Substitutions in a minibinder for a Chloroflexota response regulator

The target is a response regulator from a Chloroflexota bacterium, possibly a single domain of it.

Target sequence: MPTKKAFVVDDNRNSAEVLSKMLMMLDIEPLICLGPREAIQRLSGDLPDVILLDVNMPGISGLEVVRYIRRDPRIANLPVIIVSSDAQTIEVANAISAGANVFLPKPVNFENLELALKDALAP

Starting binder: MSEEERRELEELREALEETLSKRARRFNLELESLDVRLKPNGIISVVARFRARDDLSELEELRKYMNPEKEGNSVTIRMRLIESSQ

Modelled complex:
């Protein structure tokens, strides 16, 4: 069975690395994007099976990346997991309105990451 | 489901309904229904259905944001919320 791939988008390298190590334990190959512009650039190439997006990034928010994905017919169906330290209702509403598939609050633990991935990758 | 979990779920549903209704009205849309459920696996399912008040141009703009399932003059969007604890 081919290895699943994930983009991990977070401007904080340490946070991205922790998440990436958990993904590898789940047999998912991570690619770290240290910001939304790098993520958008890489989406013009080989696509992942899922993208994990931190919401709070300088300049362009993770939700704007979701909107970018949904507007491009080539990638519009890419599964998106929003990762956020703010689980208040306005943030949840913003995520669903932008077209995110899963909202995963921080701190991310292994069990919750596994649940999010199973849901996002489900046929 | 514990009483605390039930109360938290209803609080979430009420807050989402208010927030999504306000957003929908800004785009000349109406929130037609909102279903918020705790699934057996611990995931919260959120399903919102919106209806265009005028022409389909508002739905086309919404489609650009969400890639939703469109049925006539309404769209349905879905998201799963993972609980942070308990």
């Amino acid at each position: 069975m081919p290895t699943k791939k994930a983009f991990v988008v977070d401007d904080n390298r340490n946070s991205a690395e922790v998440l990436s190590k958990m993904l590898m334990m789940l047999d998912i190959e991570p690619l770290i994007c240290l910001g939304p512009r790098e993520a958008i650039q890489r989406l013009s190439g080989d696509l992942p099976d899922v993208i994990l997006l931190d919401v709070n990034m300088p300049g362009i928010s993770g939700l704007e990346v979701v909107r970018y994905i949904r507007r491009d017919p080539r990638i519009a169906n890419l599964p998106v997991i929003i990762v956020s330290s703010d689980a208040q209702t306005i943030e949840v509403a913003n995520a669903i309105s932008a077209g995110a598939n899963v909202f995963l609050p921080k701190p991310v633990n292994f069990e919750n990451l596994e649940l999010a991935l199973k849901d996002a990758l489900a046929p | 489901m514990s009483e605390e979990e039930r109360r938290e779920l209803e609080e979430l549903r009420e807050a989402l309904e208010e927030t999504l209704s306000k957003r929908a009205r800004r785009f000349n849309l109406e929130l037609e229904s909102l279903d918020v459920r705790l699934k057996p696996n611990g995931i919260i399912s959120v399903v919102a259905r919106f209806r265009a008040r005028d022409d389909l141009s508002e739905l086309e703009e919404l489609r650009k944001y969400m890639n939703p399932e469109k049925e006539g003059n309404s769209v349905t969007i879905r998201m799963r919320l993972i609980e942070s604890s308990q």

Every structure and binding outcome here is a computed prediction, with no experimental measurement behind it.

1. The baseline, meaning the best design so far, is at first the starting binder. On its third strand, Arg78 grazes target Ile96 and Ala100, and Leu81 packs against target Val92 and Phe103. Would you expect Arg78Tyr + Leu81Ser to help this binder engage the target? Result: No, it should greatly hinder engagement. The mutant cannot be placed reliably on the target. A small, polar serine probably leaves the hydrophobic patch uncovered, though the tyrosine may contribute.

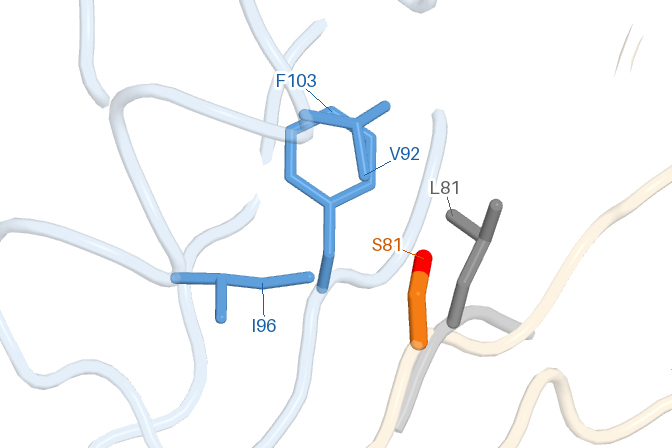
Leu81Ser beside target Val92, Ile96 and Phe103, with the old side chain gray, the new one orange and target residues blue. Here and below, any dashes link polar atoms that lie close in one sampled model; the text follows the consensus of the predictions, so the two can differ.

2. Just past Leu81 and its hydrophobic contacts, the binder's loop residue Glu83 makes a backbone hydrogen bond to target Asn112. Assuming the Leu81Tyr + Glu83Leu mutant were built, would it beat the baseline at binding? Result: Probably not; it is predicted to fall short. Its binding mode is uncertain. Leucine can still offer a backbone bond, so suspicion falls more on the bulky tyrosine, which may fit less well than Leu81.

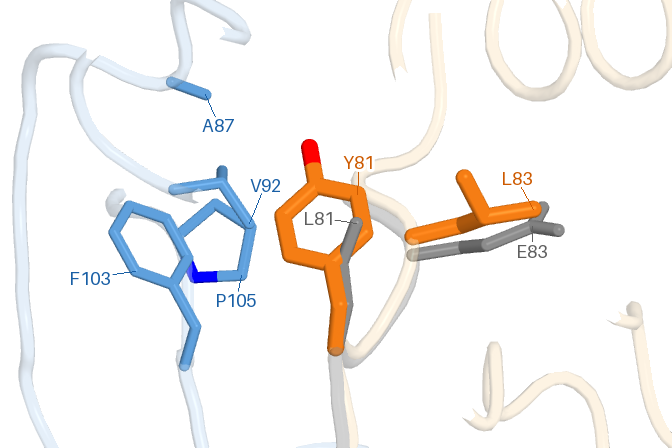
Leu81Tyr + Glu83Leu with target Ala87, Val92, Phe103 and Pro105.

3. Binder Met79, on the third strand, lies against target Ala95, Ile96 and the stretch from Ala100 to Phe103. Binder Ile82, in the following loop, packs against target Val102, Leu104, Asn112 and Ala116 and pairs its backbone with Phe103. Does Met79Val + Ile82Phe give better affinity than the baseline has? Result: No, much poorer predicted affinity. No dependable complex emerges. Valine lacks methionine's reach and phenylalanine may crowd its site, so either could be responsible.

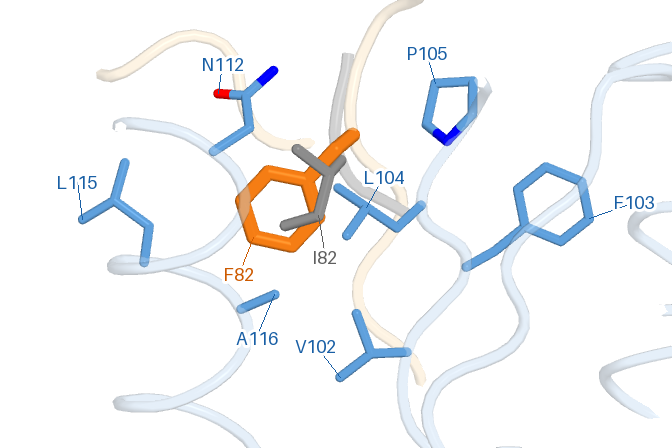
Ile82Phe among target Val102 to Pro105, Asn112, Leu115 and Ala116.

4. Leu16, in the binder's first helix, rests on target Val92 and Ala93, while Ile82 sits against target Val102 and Leu104. Is Leu16Ala + Ile82Met harmful or helpful? Result: Very harmful, by the prediction. The mutant's position on the target is unresolved. Alanine removes most of a hydrophobic side chain, and flexible methionine may fill the site less snugly than branched isoleucine.

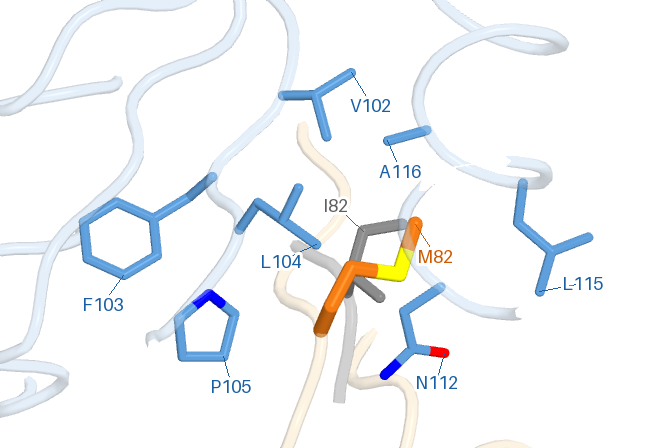
Ile82Met among target Val102 to Pro105, Asn112, Leu115 and Ala116.

5. Ile43, on the binder's second strand, only brushes target Leu115, whereas Leu16 covers target Val92 and Ala93. What does Leu16Glu + Ile43Val do to affinity? Result: It lowers predicted affinity sharply. There is no trustworthy bound structure to inspect. Trimming Ile43 is a modest change, so the likelier cause is a carboxylate placed against a nonpolar surface.

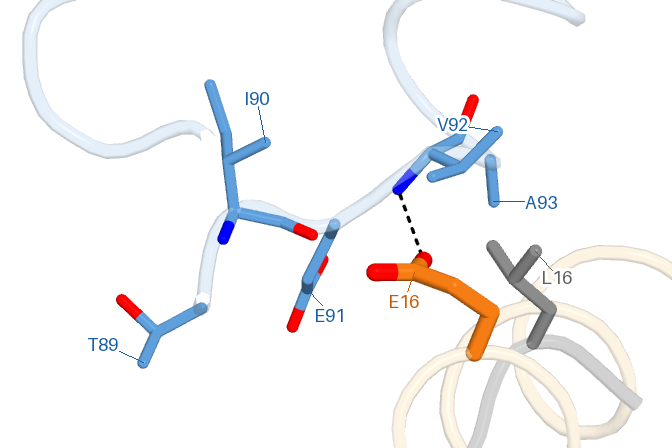
Leu16Glu beside the target stretch from Thr89 to Ala93.

6. In the binder's first helix, Leu12 lightly touches target Thr89, and Leu20 skims target Ala93, Ile96 and Ser97. Is the Leu12Ile + Leu20His mutant worse at binding than the baseline? Result: Yes, far worse in the prediction. It finds no convincing placement. Such light contacts hardly explain the loss; perhaps these leucines also support the binder's own fold.

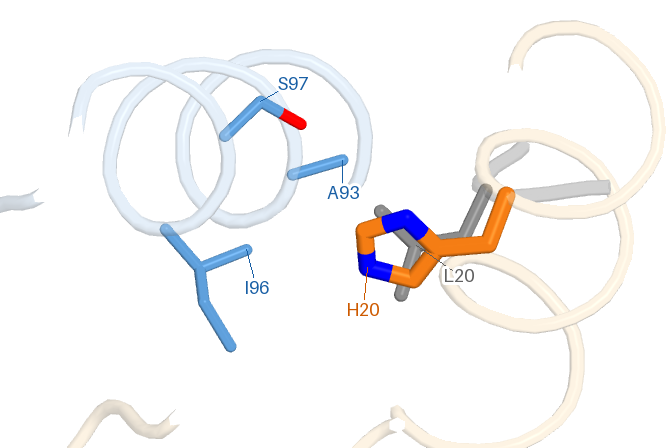
Leu20His, laid onto the baseline's pose, with target Ala93, Ile96 and Ser97.

7. Two binder loop residues make hydrogen bonds: Asn67 to target Asn77, and Glu83, through the backbone, to target Asn112. Would you expect Asn67Gly + Glu83Asp to help engagement? Result: No, it should hinder it severely. The complex is poorly defined. Glycine may make its loop too flexible, and aspartate may alter the other loop's preferred shape.

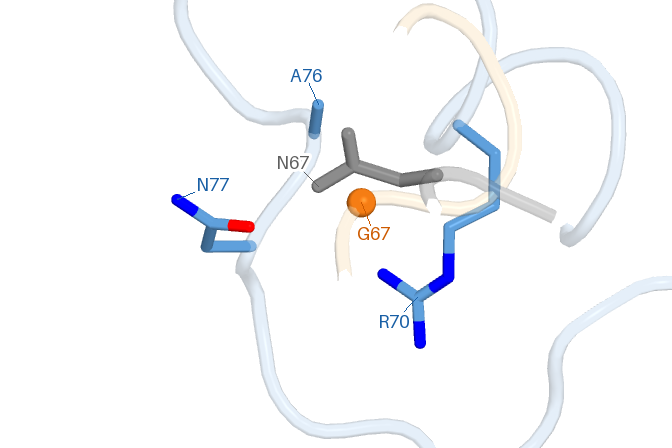
Asn67Gly near target Arg70, Ala76 and Asn77.

8. Arg23, in the binder's first helix, hydrogen-bonds to target Asn94 and Ser97, while Ile82 occupies the largely nonpolar site beside target Leu104. If built, would Arg23Trp + Ile82Arg beat the baseline? Result: Probably not; it is predicted to fall far short. No reliable docking is found. The pair plausibly mismatches both sites, putting a bulky ring at a polar contact and a charge among hydrophobic side chains.

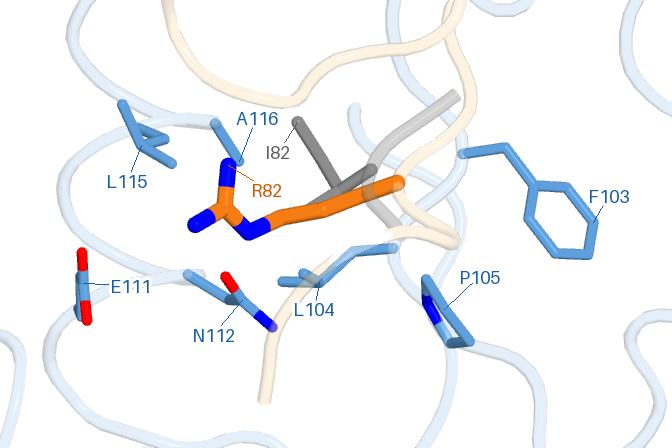
Ile82Arg, laid onto the baseline's pose, with target Phe103 to Pro105, Glu111, Asn112, Leu115 and Ala116.

9. Binder Met79 and Leu81 both lie against target Phe103, and they also reach target Ile96 and Val92, respectively. Does Met79Tyr + Leu81Lys give better affinity than the baseline has? Result: No, poorer predicted affinity. How the mutant would sit is unclear. A rigid ring and a charged amine are probably poor replacements for aliphatic side chains on this hydrophobic surface.

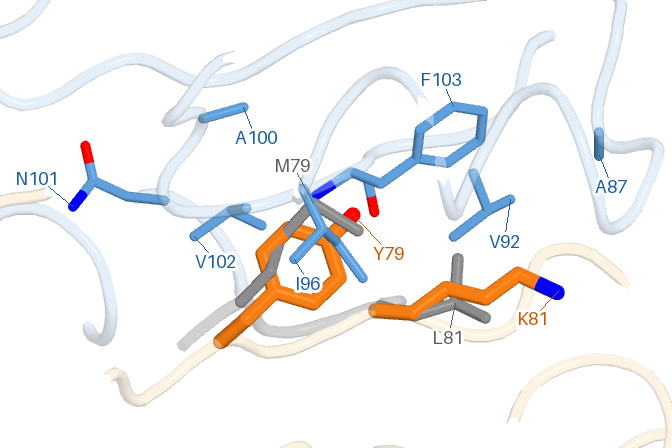
Met79Tyr + Leu81Lys with target Ala87, Val92, Ile96 and Ala100 to Phe103.

10. Val46, on the binder's second strand, packs against target Ile96, and Leu16 against target Val92 and Ala93. Is Leu16Arg + Val46Ala harmful or helpful? Result: Strongly harmful to predicted binding. The mutant has no settled position on the target. Both substitutions reduce hydrophobic cover of one target helix, and position 16 seems to prefer leucine, although it is never changed alone.

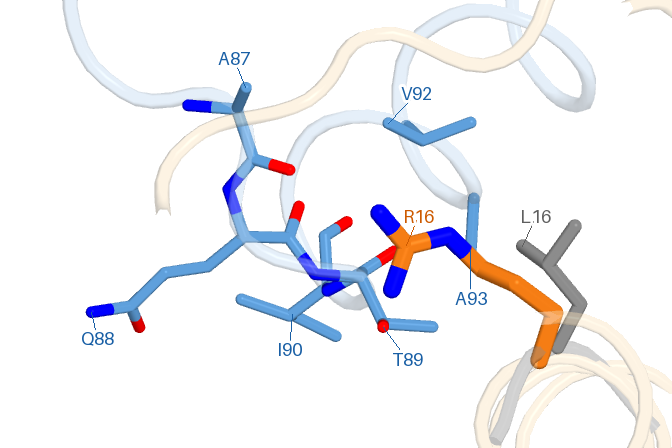
Leu16Arg, laid onto the baseline's pose, with target Ala87 to Thr89, Ile90, Val92 and Ala93.

11. Ile77, on the binder's third strand, leans on target Ile96, which binder Leu20 also grazes. What does Leu20Arg + Ile77Leu do to affinity? Result: It lowers predicted affinity greatly. The bound arrangement cannot be trusted. Since Ile77Leu is conservative, the arginine is more suspect; like histidine earlier, it brings polarity to what may be the edge of the binder's core.

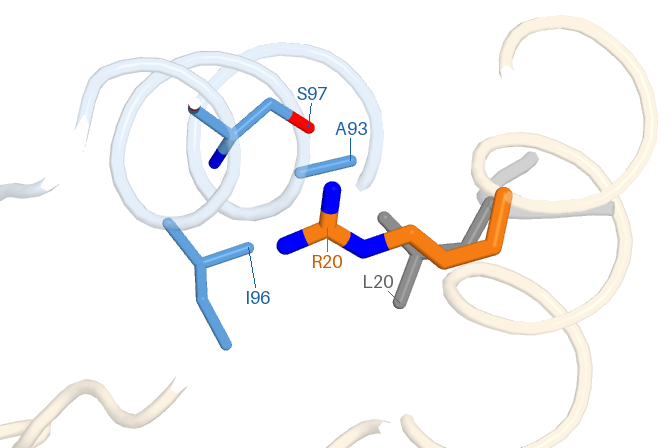
Leu20Arg, laid onto the baseline's pose, with target Ala93, Ile96 and Ser97.

12. Thr19, in the binder's first helix, packs against target Ala93, and Ile77 against target Ile96. Is the Thr19Leu + Ile77Phe mutant worse at binding than the baseline? Result: No, it is predicted to be better, and it becomes the baseline. Leu19 reaches target Thr89 and Ile90 as well as Ala93, Phe77 spans target Ile96 and Ser97, and binder Leu16 now meets Ile96 too. Larger hydrophobic side chains seem to cover this target helix more fully, though the credit cannot be divided.

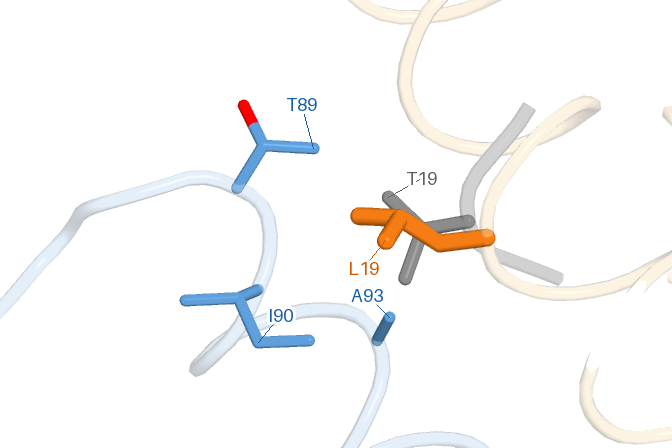
Thr19Leu with target Thr89, Ile90 and Ala93.

13. Arg63, in the binder's second helix, has no lasting target contact, whereas Met79 reaches from target Ala95 and Ile96 across to Phe103. Would you expect Arg63Lys + Met79Ala to help engagement? Result: No, it should hinder it greatly. Ala79 keeps only target Ile96, and Lys63 just brushes target Asn77. The binder's first helix rearranges its contacts: Leu12 gains target Thr89, Val92 and Ala93, while Ala15, Leu16 and Leu19 lose Thr89. The space vacated by methionine is the likely main cost.

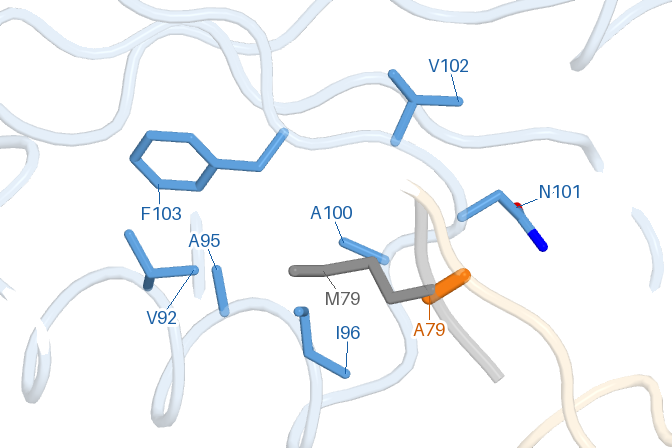
Met79Ala with target Val92, Ala95, Ile96 and Ala100 to Phe103.

14. Binder Leu16 now touches target Thr89, Val92, Ala93 and Ile96, and Ile82 retains its site by target Val102 and Leu104. If built, would Leu16Arg + Ile82Val beat the baseline? Result: Probably not; it is expected to fall well short. No credible complex forms in the model. Arginine at position 16 again accompanies a large loss, consistent with a need for nonpolar packing there.

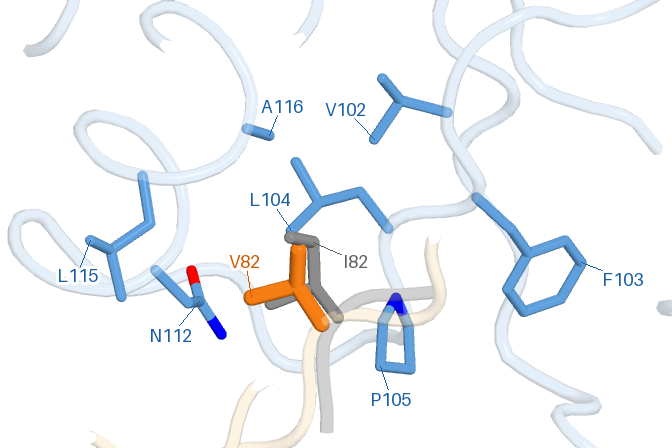
Ile82Val among target Val102 to Pro105, Asn112, Leu115 and Ala116.

15. Binder Arg23 hydrogen-bonds to target Asn94 and Ser97 and also packs against Asn94, while Ile82 packs against target Val102, Leu104, Asn112 and Ala116. Does Arg23Leu + Ile82Val give better affinity than the baseline has? Result: No, poorer predicted affinity. Leu23 loses the hydrogen bonds and only skims Ser97. Val82 keeps its backbone pairing with target Phe103 but loses Val102, and binder Ile43 settles against target Leu115. Either loss could matter. Since valine permits a defined complex here, Arg16 probably caused much of the previous mutant's larger drop.

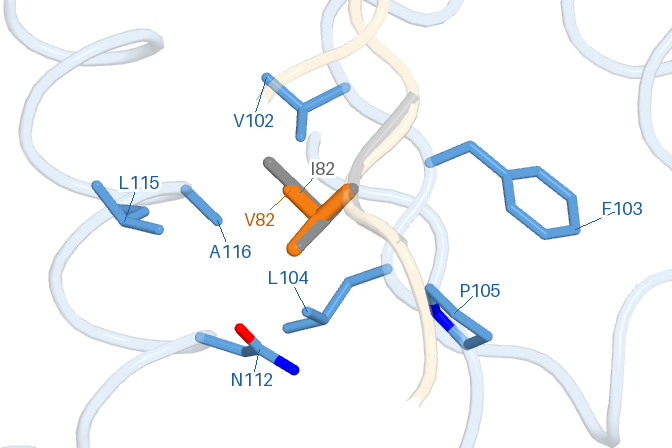
Ile82Val with target Val102, Phe103, Leu104, Pro105, Asn112, Leu115 and Ala116.

16. The binder's loop residue Asp54 makes no persistent target contact. Arg80, on its third strand, pairs its backbone with target Asn101 and Phe103 and forms a salt bridge with target Asp119. Is Asp54Gly + Arg80Lys harmful or helpful? Result: Neither, apparently; predicted binding is about the same, and the baseline stays. Gly54 remains out of contact, and Lys80 preserves the pairing, the salt bridge and the packing against Asp119. Either long, positive side chain seems able to serve here.

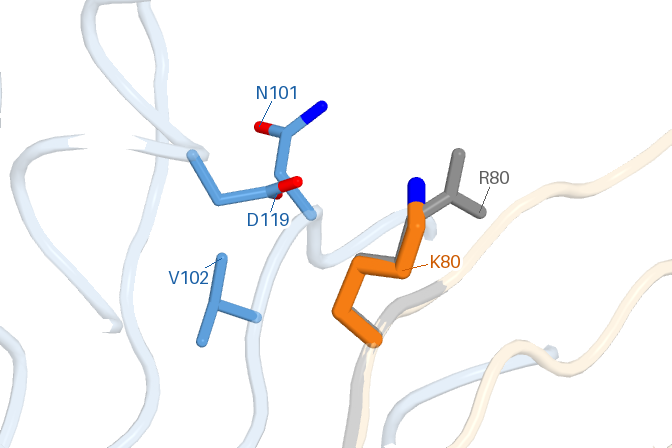
Arg80Lys with target Asn101, Val102 and Asp119.

17. Tyr65, in the binder's second helix, packs against target Arg71. Binder Asn67 now rests on target Arg70 and hydrogen-bonds to the backbone of target Ala76. What does Tyr65Glu + Asn67Pro do to affinity? Result: It raises predicted affinity, and this mutant becomes the baseline. Glu65 still packs against Arg71, while Pro67 gives up the hydrogen bond and lightly touches target Arg70 and Gly99. Binder Leu12 gains target Thr89, Ala93 and Ile96, as Ala15, Leu16 and Leu19 lose Thr89. Glutamate may suit the arginine-rich surface, although no salt bridge appears, and proline may stiffen a loop that glycine would loosen. Neither effect is isolated.

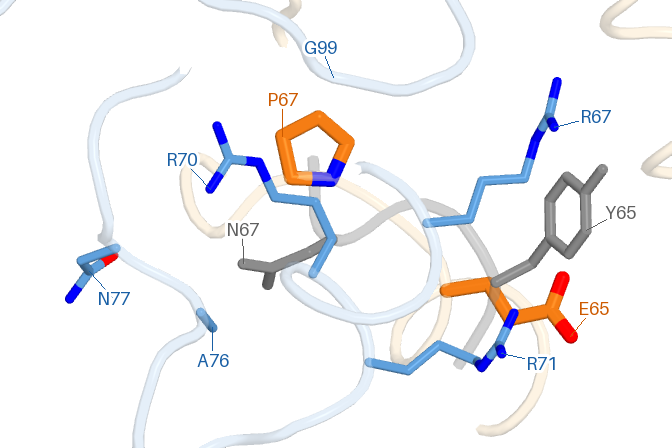
Tyr65Glu + Asn67Pro with target Arg67, Arg70, Arg71, Ala76, Asn77 and Gly99.

18. Binder Arg80 retains its backbone pairing and its salt bridge to target Asp119, and Ser85, in the binder's tail, hydrogen-bonds to target Asn109. Is the Arg80Lys + Ser85Pro mutant worse at binding than the baseline? Result: Yes, it is predicted to be far worse. Neither new residue holds a lasting target contact; binder Pro68 also leaves target Ala76, while Pro67 settles against target Gly99. Lysine was tolerated in an earlier background, so the likelier cause is Pro85, which lacks serine's hydroxyl and constrains the backbone.

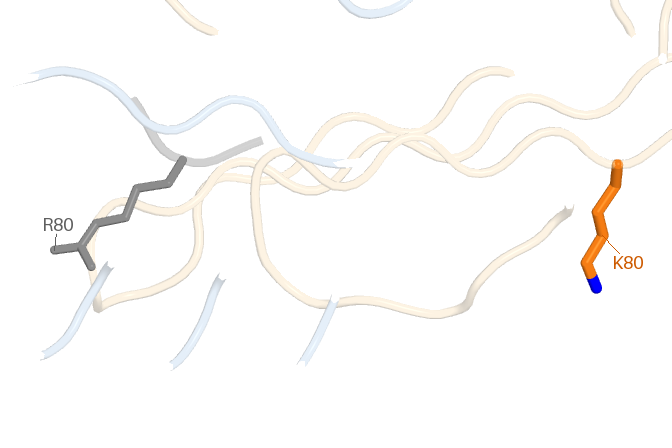
Arg80Lys, with the old binder laid onto the new pose and no target residue near enough to draw.

The best design overall is mutant 17, which carries Thr19Leu + Ile77Phe + Tyr65Glu + Asn67Pro. Its interface is modelled with confidence, and it is predicted to bind far better than the starting binder.

Final binder: MSEEERRELEELREALEELLSKRARRFNLELESLDVRLKPNGIISVVARFRARDDLSELEELRKEMPPEKEGNSVTFRMRLIESSQ

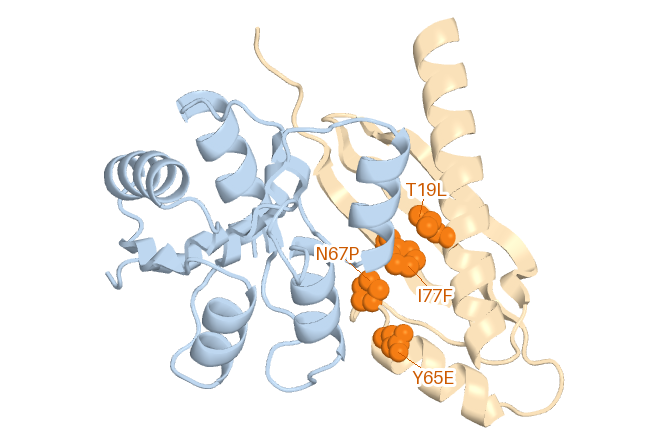
The final complex, with the target pale blue, the binder pale orange and side chains that differ from the start as orange spheres.

The predictions favor hydrophobic cover over the target helix from Thr89 to Ser97, especially Ala93 and Ile96, supplied by binder Leu12, Leu16, Leu19, Ile44 and Phe77. They also favor backbone pairing with target Asn101 and Phe103 through binder positions 80 and 82. Along that stretch, the preferred side chains are a long, flexible methionine at 79, a positive residue at 80 facing target Asp119, leucine at 81 against target Phe103, and isoleucine at 82 between target Leu104 and Ala116.

At the edges, they favor binder Glu65 with Pro67 near target Arg70 and Arg71, Ser85 bonding to target Asn109, and Arg23, which bonds to the backbone of target Ser97 despite lying near the like charge of target Arg67. They disfavor charged or polar residues at binder positions 16, 20, 81 and 82, shorter or aromatic side chains at 79 and 82, and proline at 85. Because every mutant pairs two substitutions, these single-position preferences remain inferences.